# Mutating a helical minibinder against an ABM domain-containing protein

The target was an ABM domain-containing protein from Actinomycetes, possibly a single domain of it: MIVTAVFHFRPASRDAVLAALRPAVSAVHEELGCELYALHEAVDGSFVLIEKWESVELLDAHGSSPAVETLVGAIGEHLTAPVDVTRLTGIPMGTDAQGAL

The starting minibinder had 63 residues: SAEAREYEAMIVAQFRPALGYSREEAKEISREAARRNPSPREAYNDAFEEFIRLLEEKEARER

This is the structural model for those sequences.
């Protein structure tokens, strides 16, 4: 299961949001079923998490985990839009290296 | 649903630290938003707008 999460925040808050994400990302990497939890900065300055989870069930457990609760609590006042969370199923094309996460 | 629970958790986490809501108060915000909206995502977006209004009011009083 692949997930994208997009965070839009006040431009002045970038360092605060990043500081909150560092410990949260570390904690999520230790969660059962986490295969990828990779933070990216988009060209417009928003942050994008690209995630891979072993199963829907383990992703569901992650969605209510202490790490997520702490992250959202720390950054919520900085957000300018709702967190945009999307669950994705791959459509395999080409080799695994070319078309699969 | 798992999607509904995930969005409720995000609403709860957002309202508690910034606005000082108890977990139960924040869950009630989520339930009210869910009653007004046809999907969990729309409920979350609705609750987010309410959060922004309340945060702006709080910041204005503290100036």
């Amino acid at each position: 299961m692949i997930v994208t999460a997009v965070f839009h925040f006040r431009p002045a808050s970038r360092d605060a949001v990043l500081a909150a994400l560092r410990p949260a990302v570390s904690a999520v990497h230790e969660e059962l079923g986490c295969e990828l939890y990779a933070l990216h900065e988009a060209v417009d300055g928003s942050f994008v998490l690209i995630e891979k989870w072993e199963s829907v069930e383990l992703l569901d457990a992650h969605g209510s985990s202490p790490a997520v609760e702490t992250l959202v609590g720390a950054i919520g006042e900085h957000l300018t839009a709702p967190v945009d969370v999307t669950r994705l199923t791959g459509i395999p094309m080409g080799t695994d290296a070319q078309g699969a996460l | 649903s798992a999607e509904a629970r995930e969005y409720e958790a995000m609403i709860v986490a957002q309202f508690r630290p910034a606005l000082g809501y108890s977990r139960e108060e924040a869950k009630e915000i989520s339930r009210e938003a869910a009653r007004r909206n046809p999907s969990p995502r729309e409920a979350y977006n609705d609750a987010f707008e309410e959060f922004i209004r309340l945060l702006e009011e709080k910041e204005a009083r503290e100036r």

The site comprised a glycine-containing helical stretch of the target (D60 to E77), the following loop (L79 to V83), a strand beginning at D84, and nearby R10. Binder helix 1 lay along the helical stretch, while helix 3 covered its end, the loop and the strand. All structures and binding outcomes described here were computed rather than measured.

Each variant mutated the current lead, initially the starting minibinder, and was compared with it.

## Y to F at position 44

Binder Y44, which lay against target P82 and V83 and hydrogen-bonded to the V83 backbone, became F. The modelled interaction was essentially unchanged, and Y stayed. F44 lost the bond but still met target P82, suggesting that the hydroxyl was dispensable.

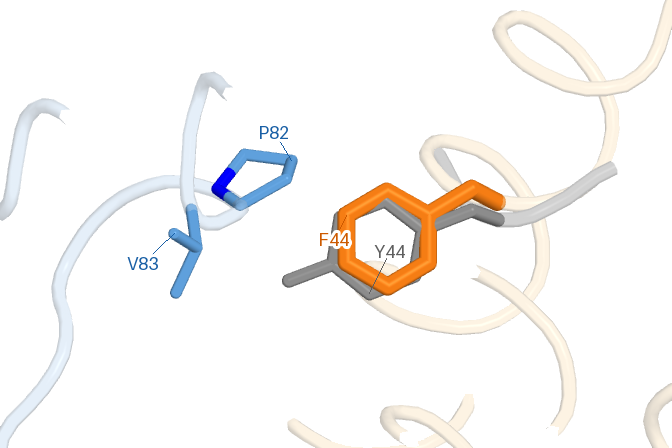
Y to F at position 44, with the old side chain gray, the new one orange, and target P82 and V83 blue. Here and below, any dashes link polar atoms that lie close in one sampled model; the text counts only contacts that most of the models share.

## A to R at position 2, F to N at position 48

Binder A2 touched target D60, and F48 spanned the target loop from L79 to P82. Replacing both made the modelled interaction much weaker. No reliable pose emerged; losing the aromatic cover of the loop is a plausible cause, although R2 may have contributed.

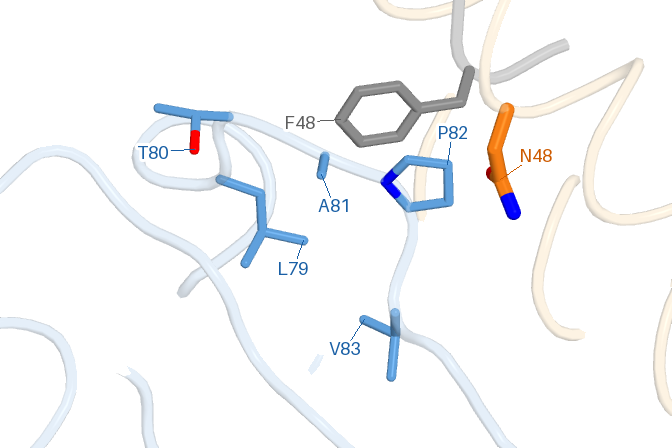
F to N at position 48, with target L79 to V83.

## E to M at position 6, E to R at position 59

Binder E6 touched target G63 and paired with target R87, while binder E59 formed a salt bridge with target R10. The modelled interaction became much stronger, making this variant the current lead. M6 lay against target G63 and V85, and R59 paired with target E77 despite the nearby positive charge of R10. Nonpolar packing, the new charge pair or both could be responsible.

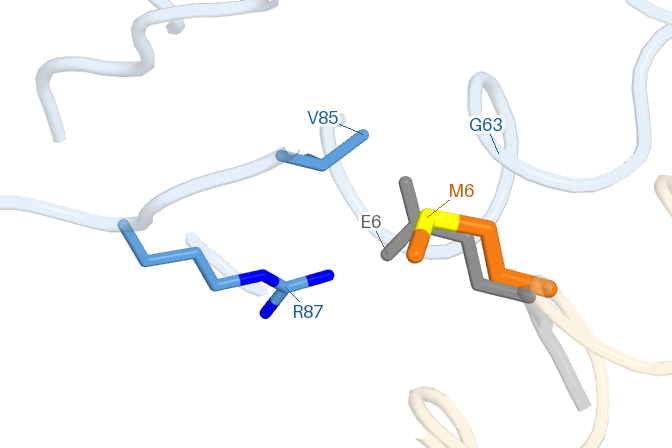
E to M at position 6, with target G63, V85 and R87.

## A to P at position 13

Binder A13 rested on target E69 and V72. Proline there greatly weakened the modelled interaction. Its contacts were the same, so the cost probably arose within helix 1, where proline cannot donate a backbone hydrogen bond.

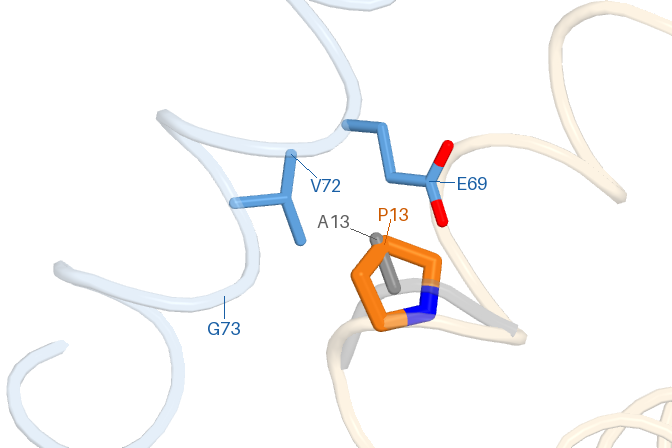
A to P at position 13, with target E69, V72 and G73.

## A to V at position 13

Valine next replaced the alanine facing target E69 and V72, and the modelled interaction was much weaker. V13 also reached target G73, but binder R23 lost its salt bridge to target E69. A branched side chain may crowd this close approach.

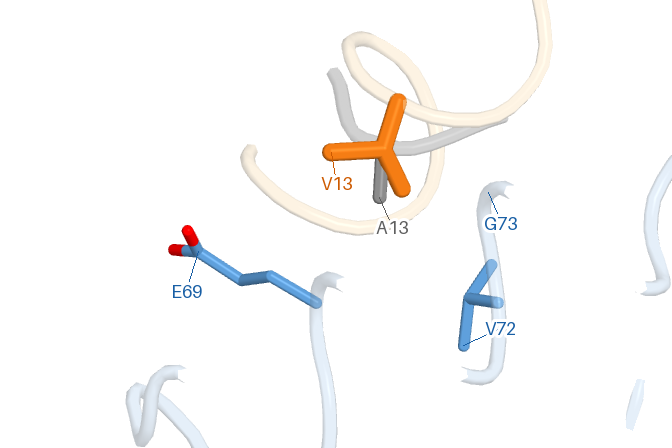
A to V at position 13, beside target E69, V72 and G73.

## A to I at position 13

The same alanine became isoleucine, which also left the modelled interaction far weaker. I13 kept target E69 and V72 as neighbours, and binder R23 again lost its bridge. All three replacements were bulkier than alanine and less favourable to a helix, and either property could explain the losses.

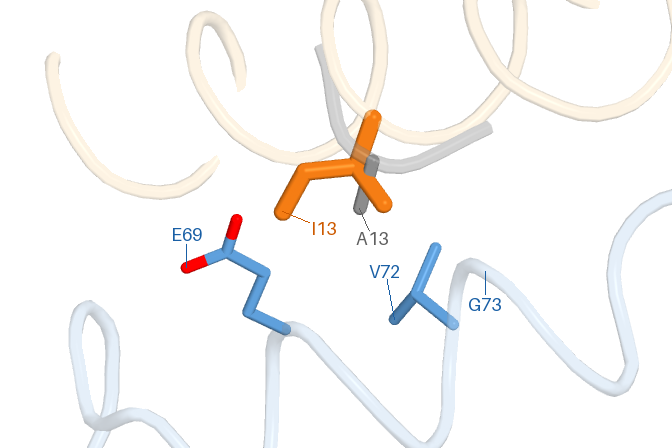
A to I at position 13, near target E69, V72 and G73.

## A to Y at position 9, Q to K at position 14, F to L at position 48

Binder A9 grazed target S64, Q14 hydrogen-bonded to the backbone of target G76, and F48 covered the target loop. Together the mutations sharply weakened the modelled interaction. The binder could not be placed reliably, leaving the cause unresolved, though both variants without a dependable pose lacked F48.

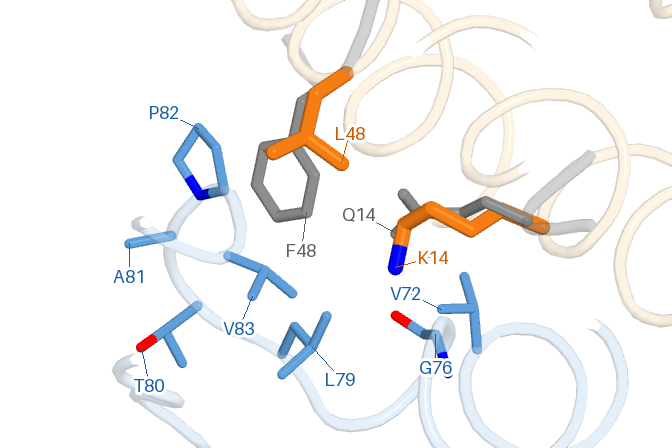
F to L at position 48 and Q to K at position 14, superimposed on the earlier design's pose, with target V72, G76 and L79 to V83.

## A to S at position 9

Binder A9, at the edge of target S64, became serine. The modelled interaction hardly moved, and the mutation was not kept. S9 only brushed target S64 and E69, apparently too lightly to matter.

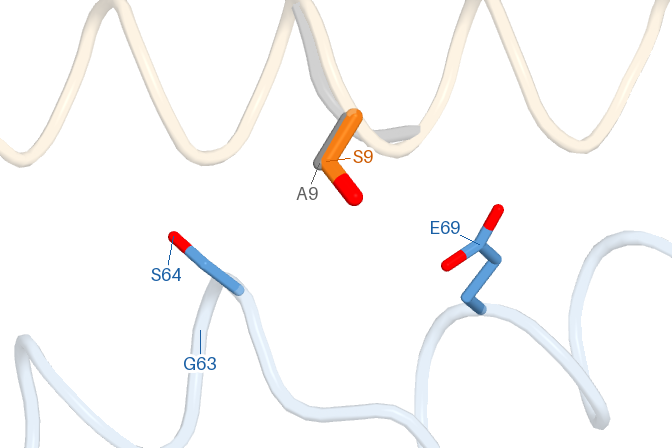
A to S at position 9, with target G63, S64 and E69.

## S to F at position 30

Binder S30, in helix 2, had no persistent target contact. Phenylalanine strengthened the modelled interaction and entered the current lead. F30 made no lasting contact either, but binder R16 gained a salt bridge to target E69. The effect was presumably indirect, perhaps through packing of the binder's helices.

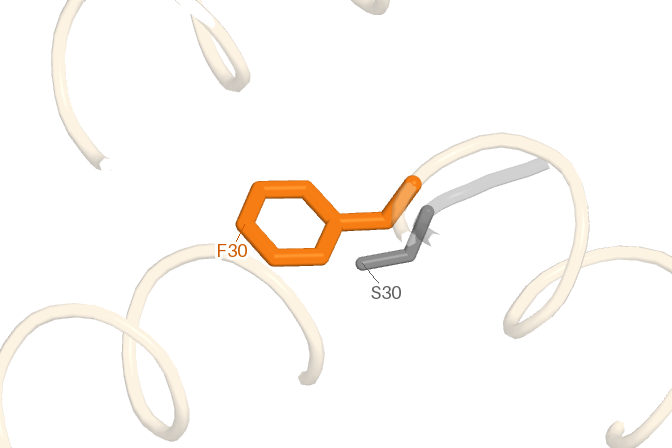
S to F at position 30, with no target residue near enough to draw.

## M to Y at position 6, F to A at position 30, R to E at position 59

Binder M6 touched target G63 and V85, F30 lay outside the interface, and R59 paired with target E77. A much weaker modelled interaction followed their replacement. Y6 missed target V85, E59 paired with target R10 instead, and binder R16 lost its bridge. Any of these changes could have contributed.

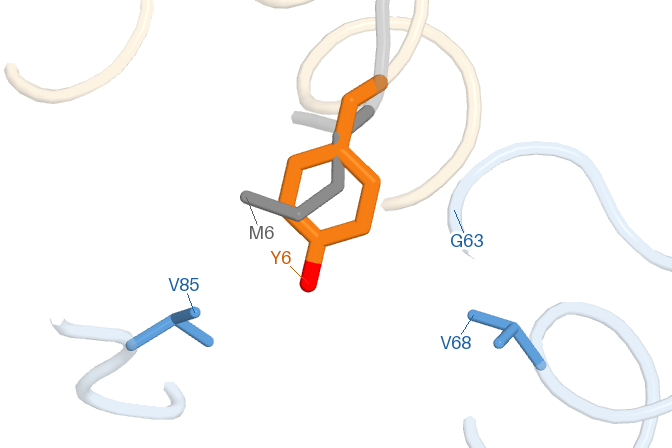
M to Y at position 6, with target G63, V68 and V85.

## A to S at position 9, P to K at position 17, N to E at position 45

In the current lead, A9, P17 and N45 rested on target S64, G73 and P82, respectively. The modelled interaction grew stronger, and all three mutations were carried forward.

Each position kept its partner, and S9 added a hydrogen bond to target E69. Binder R59 gained one to the target E77 backbone, while binder Q14 traded its hydrogen bond for contact with target V72. Binder M10 and R16 lost contact with target V83 and E69, respectively. Removing a helical proline may have helped, as may the new bonds, but no mutation was isolated in this background.

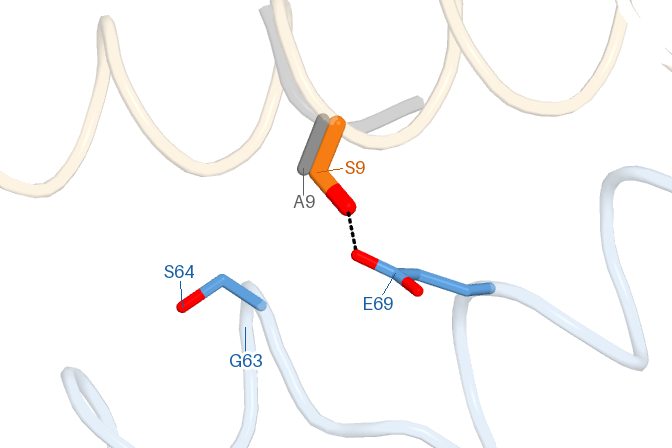
A to S at position 9, beside target G63, S64 and E69.

## I to E at position 52

Binder I52 only skimmed target L79. With glutamate the modelled interaction was about the same, so isoleucine remained. E52 was equally peripheral, which probably explains the tolerance, although binder R59 lost its hydrogen bond to target E77.

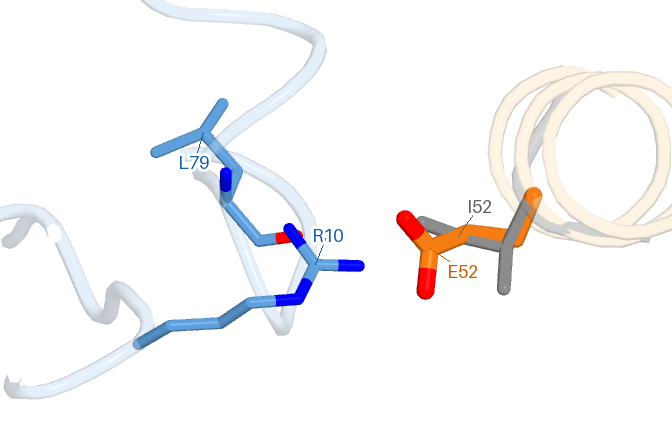
I to E at position 52, with target R10 and L79.

## A to V at position 13, Q to D at position 14, F to Y at position 51

Binder A13 contacted target E69 and V72, Q14 met target V72 and G76, and F51 also covered G76. This combination made the modelled interaction far weaker. The shorter D14 scarcely reached its partners, and although Y51 hydrogen-bonded to the backbone of target G76 and E77, binder R59 lost its salt bridge. V13, already damaging alone, may account for much of the decline.

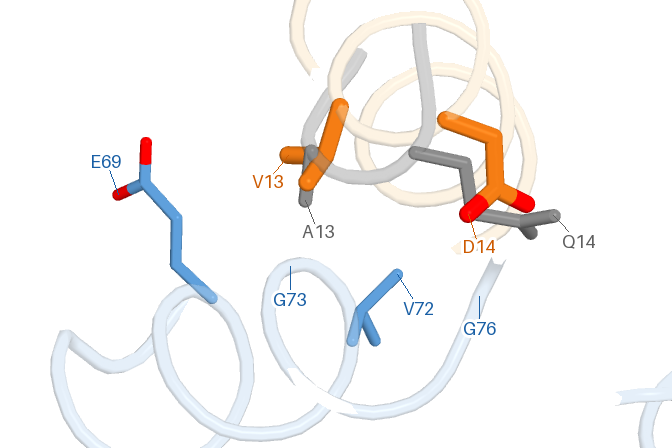
A to V at position 13 and Q to D at position 14, with target E69, V72, G73 and G76.

## Y to F at position 7, Q to Y at position 14, F to V at position 48

Binder Y7 grazed target V85, Q14 lay on target V72 and G76, and F48 spanned the target loop. The modelled interaction weakened greatly. F7 had no stable contact, Y14 additionally reached target L79, and V48 retained only target P82. Binder I52 picked up target T80 and A81, but seemingly could not substitute for the ring, though the other mutations may share the blame.

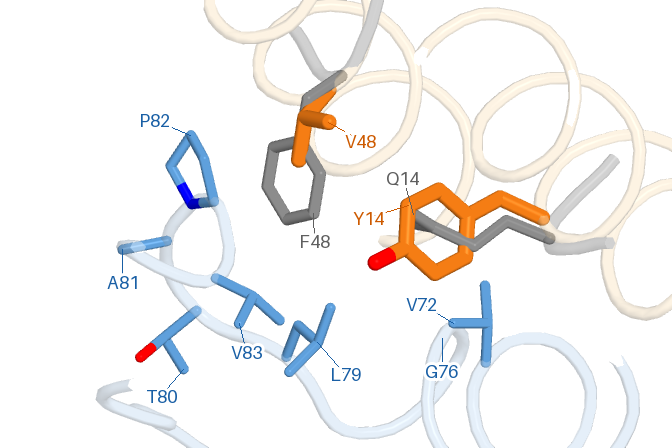
Q to Y at position 14 and F to V at position 48, with target V72, G76 and L79 to V83.

## R to K at position 5, K to R at position 17

Binder R5 lightly touched target S64, and K17 sat against target G73. Exchanging them left the modelled interaction much as before, and the current lead stood. Charges and contacts were both preserved, which likely explains why.

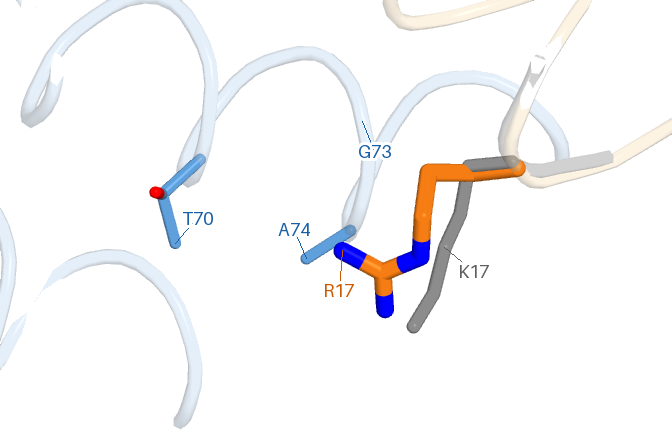
K to R at position 17, with target T70, G73 and A74.

## F to E at position 51

Binder F51 covered target G76. Glutamate in its place made the modelled interaction much weaker. E51 found no lasting partner, and binder R59 lost its hydrogen bond to target E77. Glycine exposes backbone on which a ring can lie, whereas a carboxylate probably packs poorly there and may be repelled by E77.

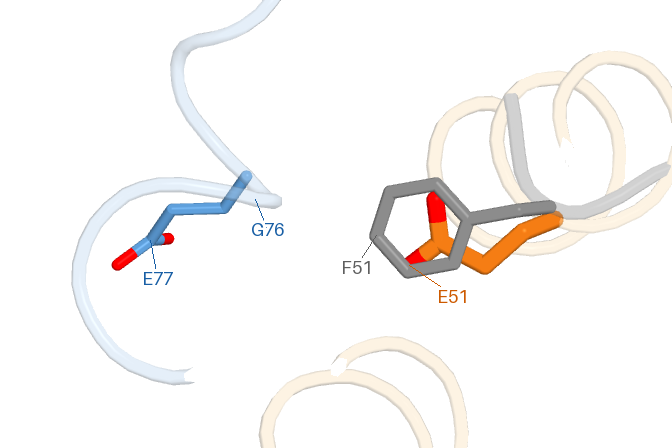
F to E at position 51, with target G76 and E77.

## F to Y at position 48, R to W at position 59

Binder F48 lay across target L79 to P82, while R59 held target E77 by a salt bridge and a hydrogen bond. The variant gave a weaker modelled interaction. Y48 hydrogen-bonded to the backbone of target L79 and A81 but packed only against A81 and P82, and W59 leaned on target R10. The new contacts apparently did not repay those lost.

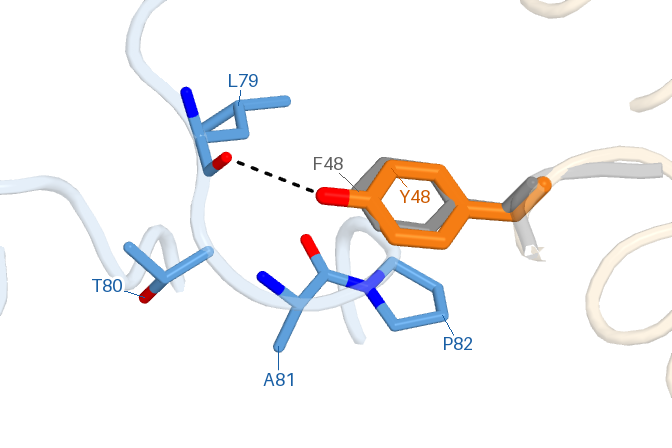
F to Y at position 48, with target L79 to P82.

## Y to F at position 44, F to D at position 51

Binder Y44 touched target P82 and bonded to the V83 backbone, and F51 rested on target G76. With both replaced, the modelled interaction became far weaker. F44 met target P82 and V83, but D51 made no steady contact, and binder R59 lost its hydrogen bond. Since F44 had been tolerated earlier, the acid at position 51 was the likelier cause.

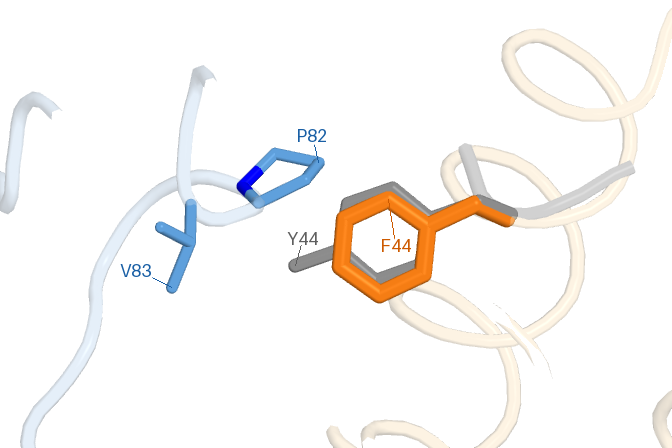
Y to F at position 44, beside target P82 and V83.

## The final design and what the target favours

The best design carried E to M at position 6, A to S at position 9, P to K at position 17, S to F at position 30, N to E at position 45 and E to R at position 59. Its interface was confidently predicted, and its modelled interaction was much stronger than at the start.

Final sequence: SAEARMYESMIVAQFRKALGYSREEAKEIFREAARRNPSPREAYEDAFEEFIRLLEEKRARER

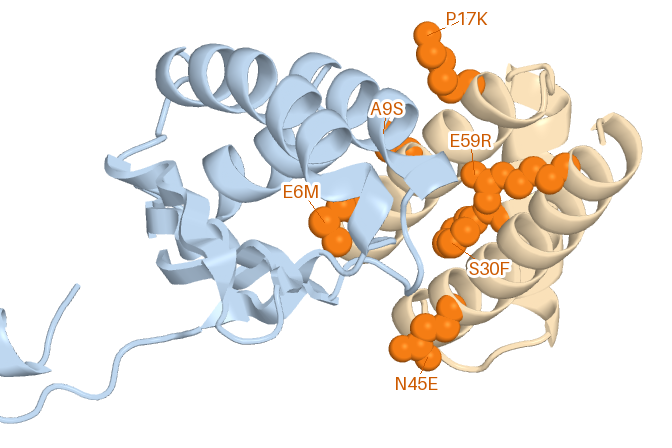
The final complex, with the target pale blue, the binder pale orange and side chains differing from the start as orange spheres.

On binder helix 1, the predictions favour a small, helix-forming alanine at position 13, against target E69 and V72. On helix 3 they favour phenylalanine at position 51, over target G76, and probably at 48, across the target loop, although 48 was never mutated alone. Either Y or F suits position 44, beside target P82. Binder R41 paired with target D84 but went untested.

Binder M6 near target V85 and R59 near target E77 are favoured as a pair, binder S9, K17 and E45 as a group, and F30 apparently indirectly. The predictions argue against proline or branched residues at position 13, acids at 51 and, less certainly, smaller side chains at 48. Overall, they favour close packing against this target's backbone, and extra hydrogen bonds did not by themselves ensure a stronger modelled interaction.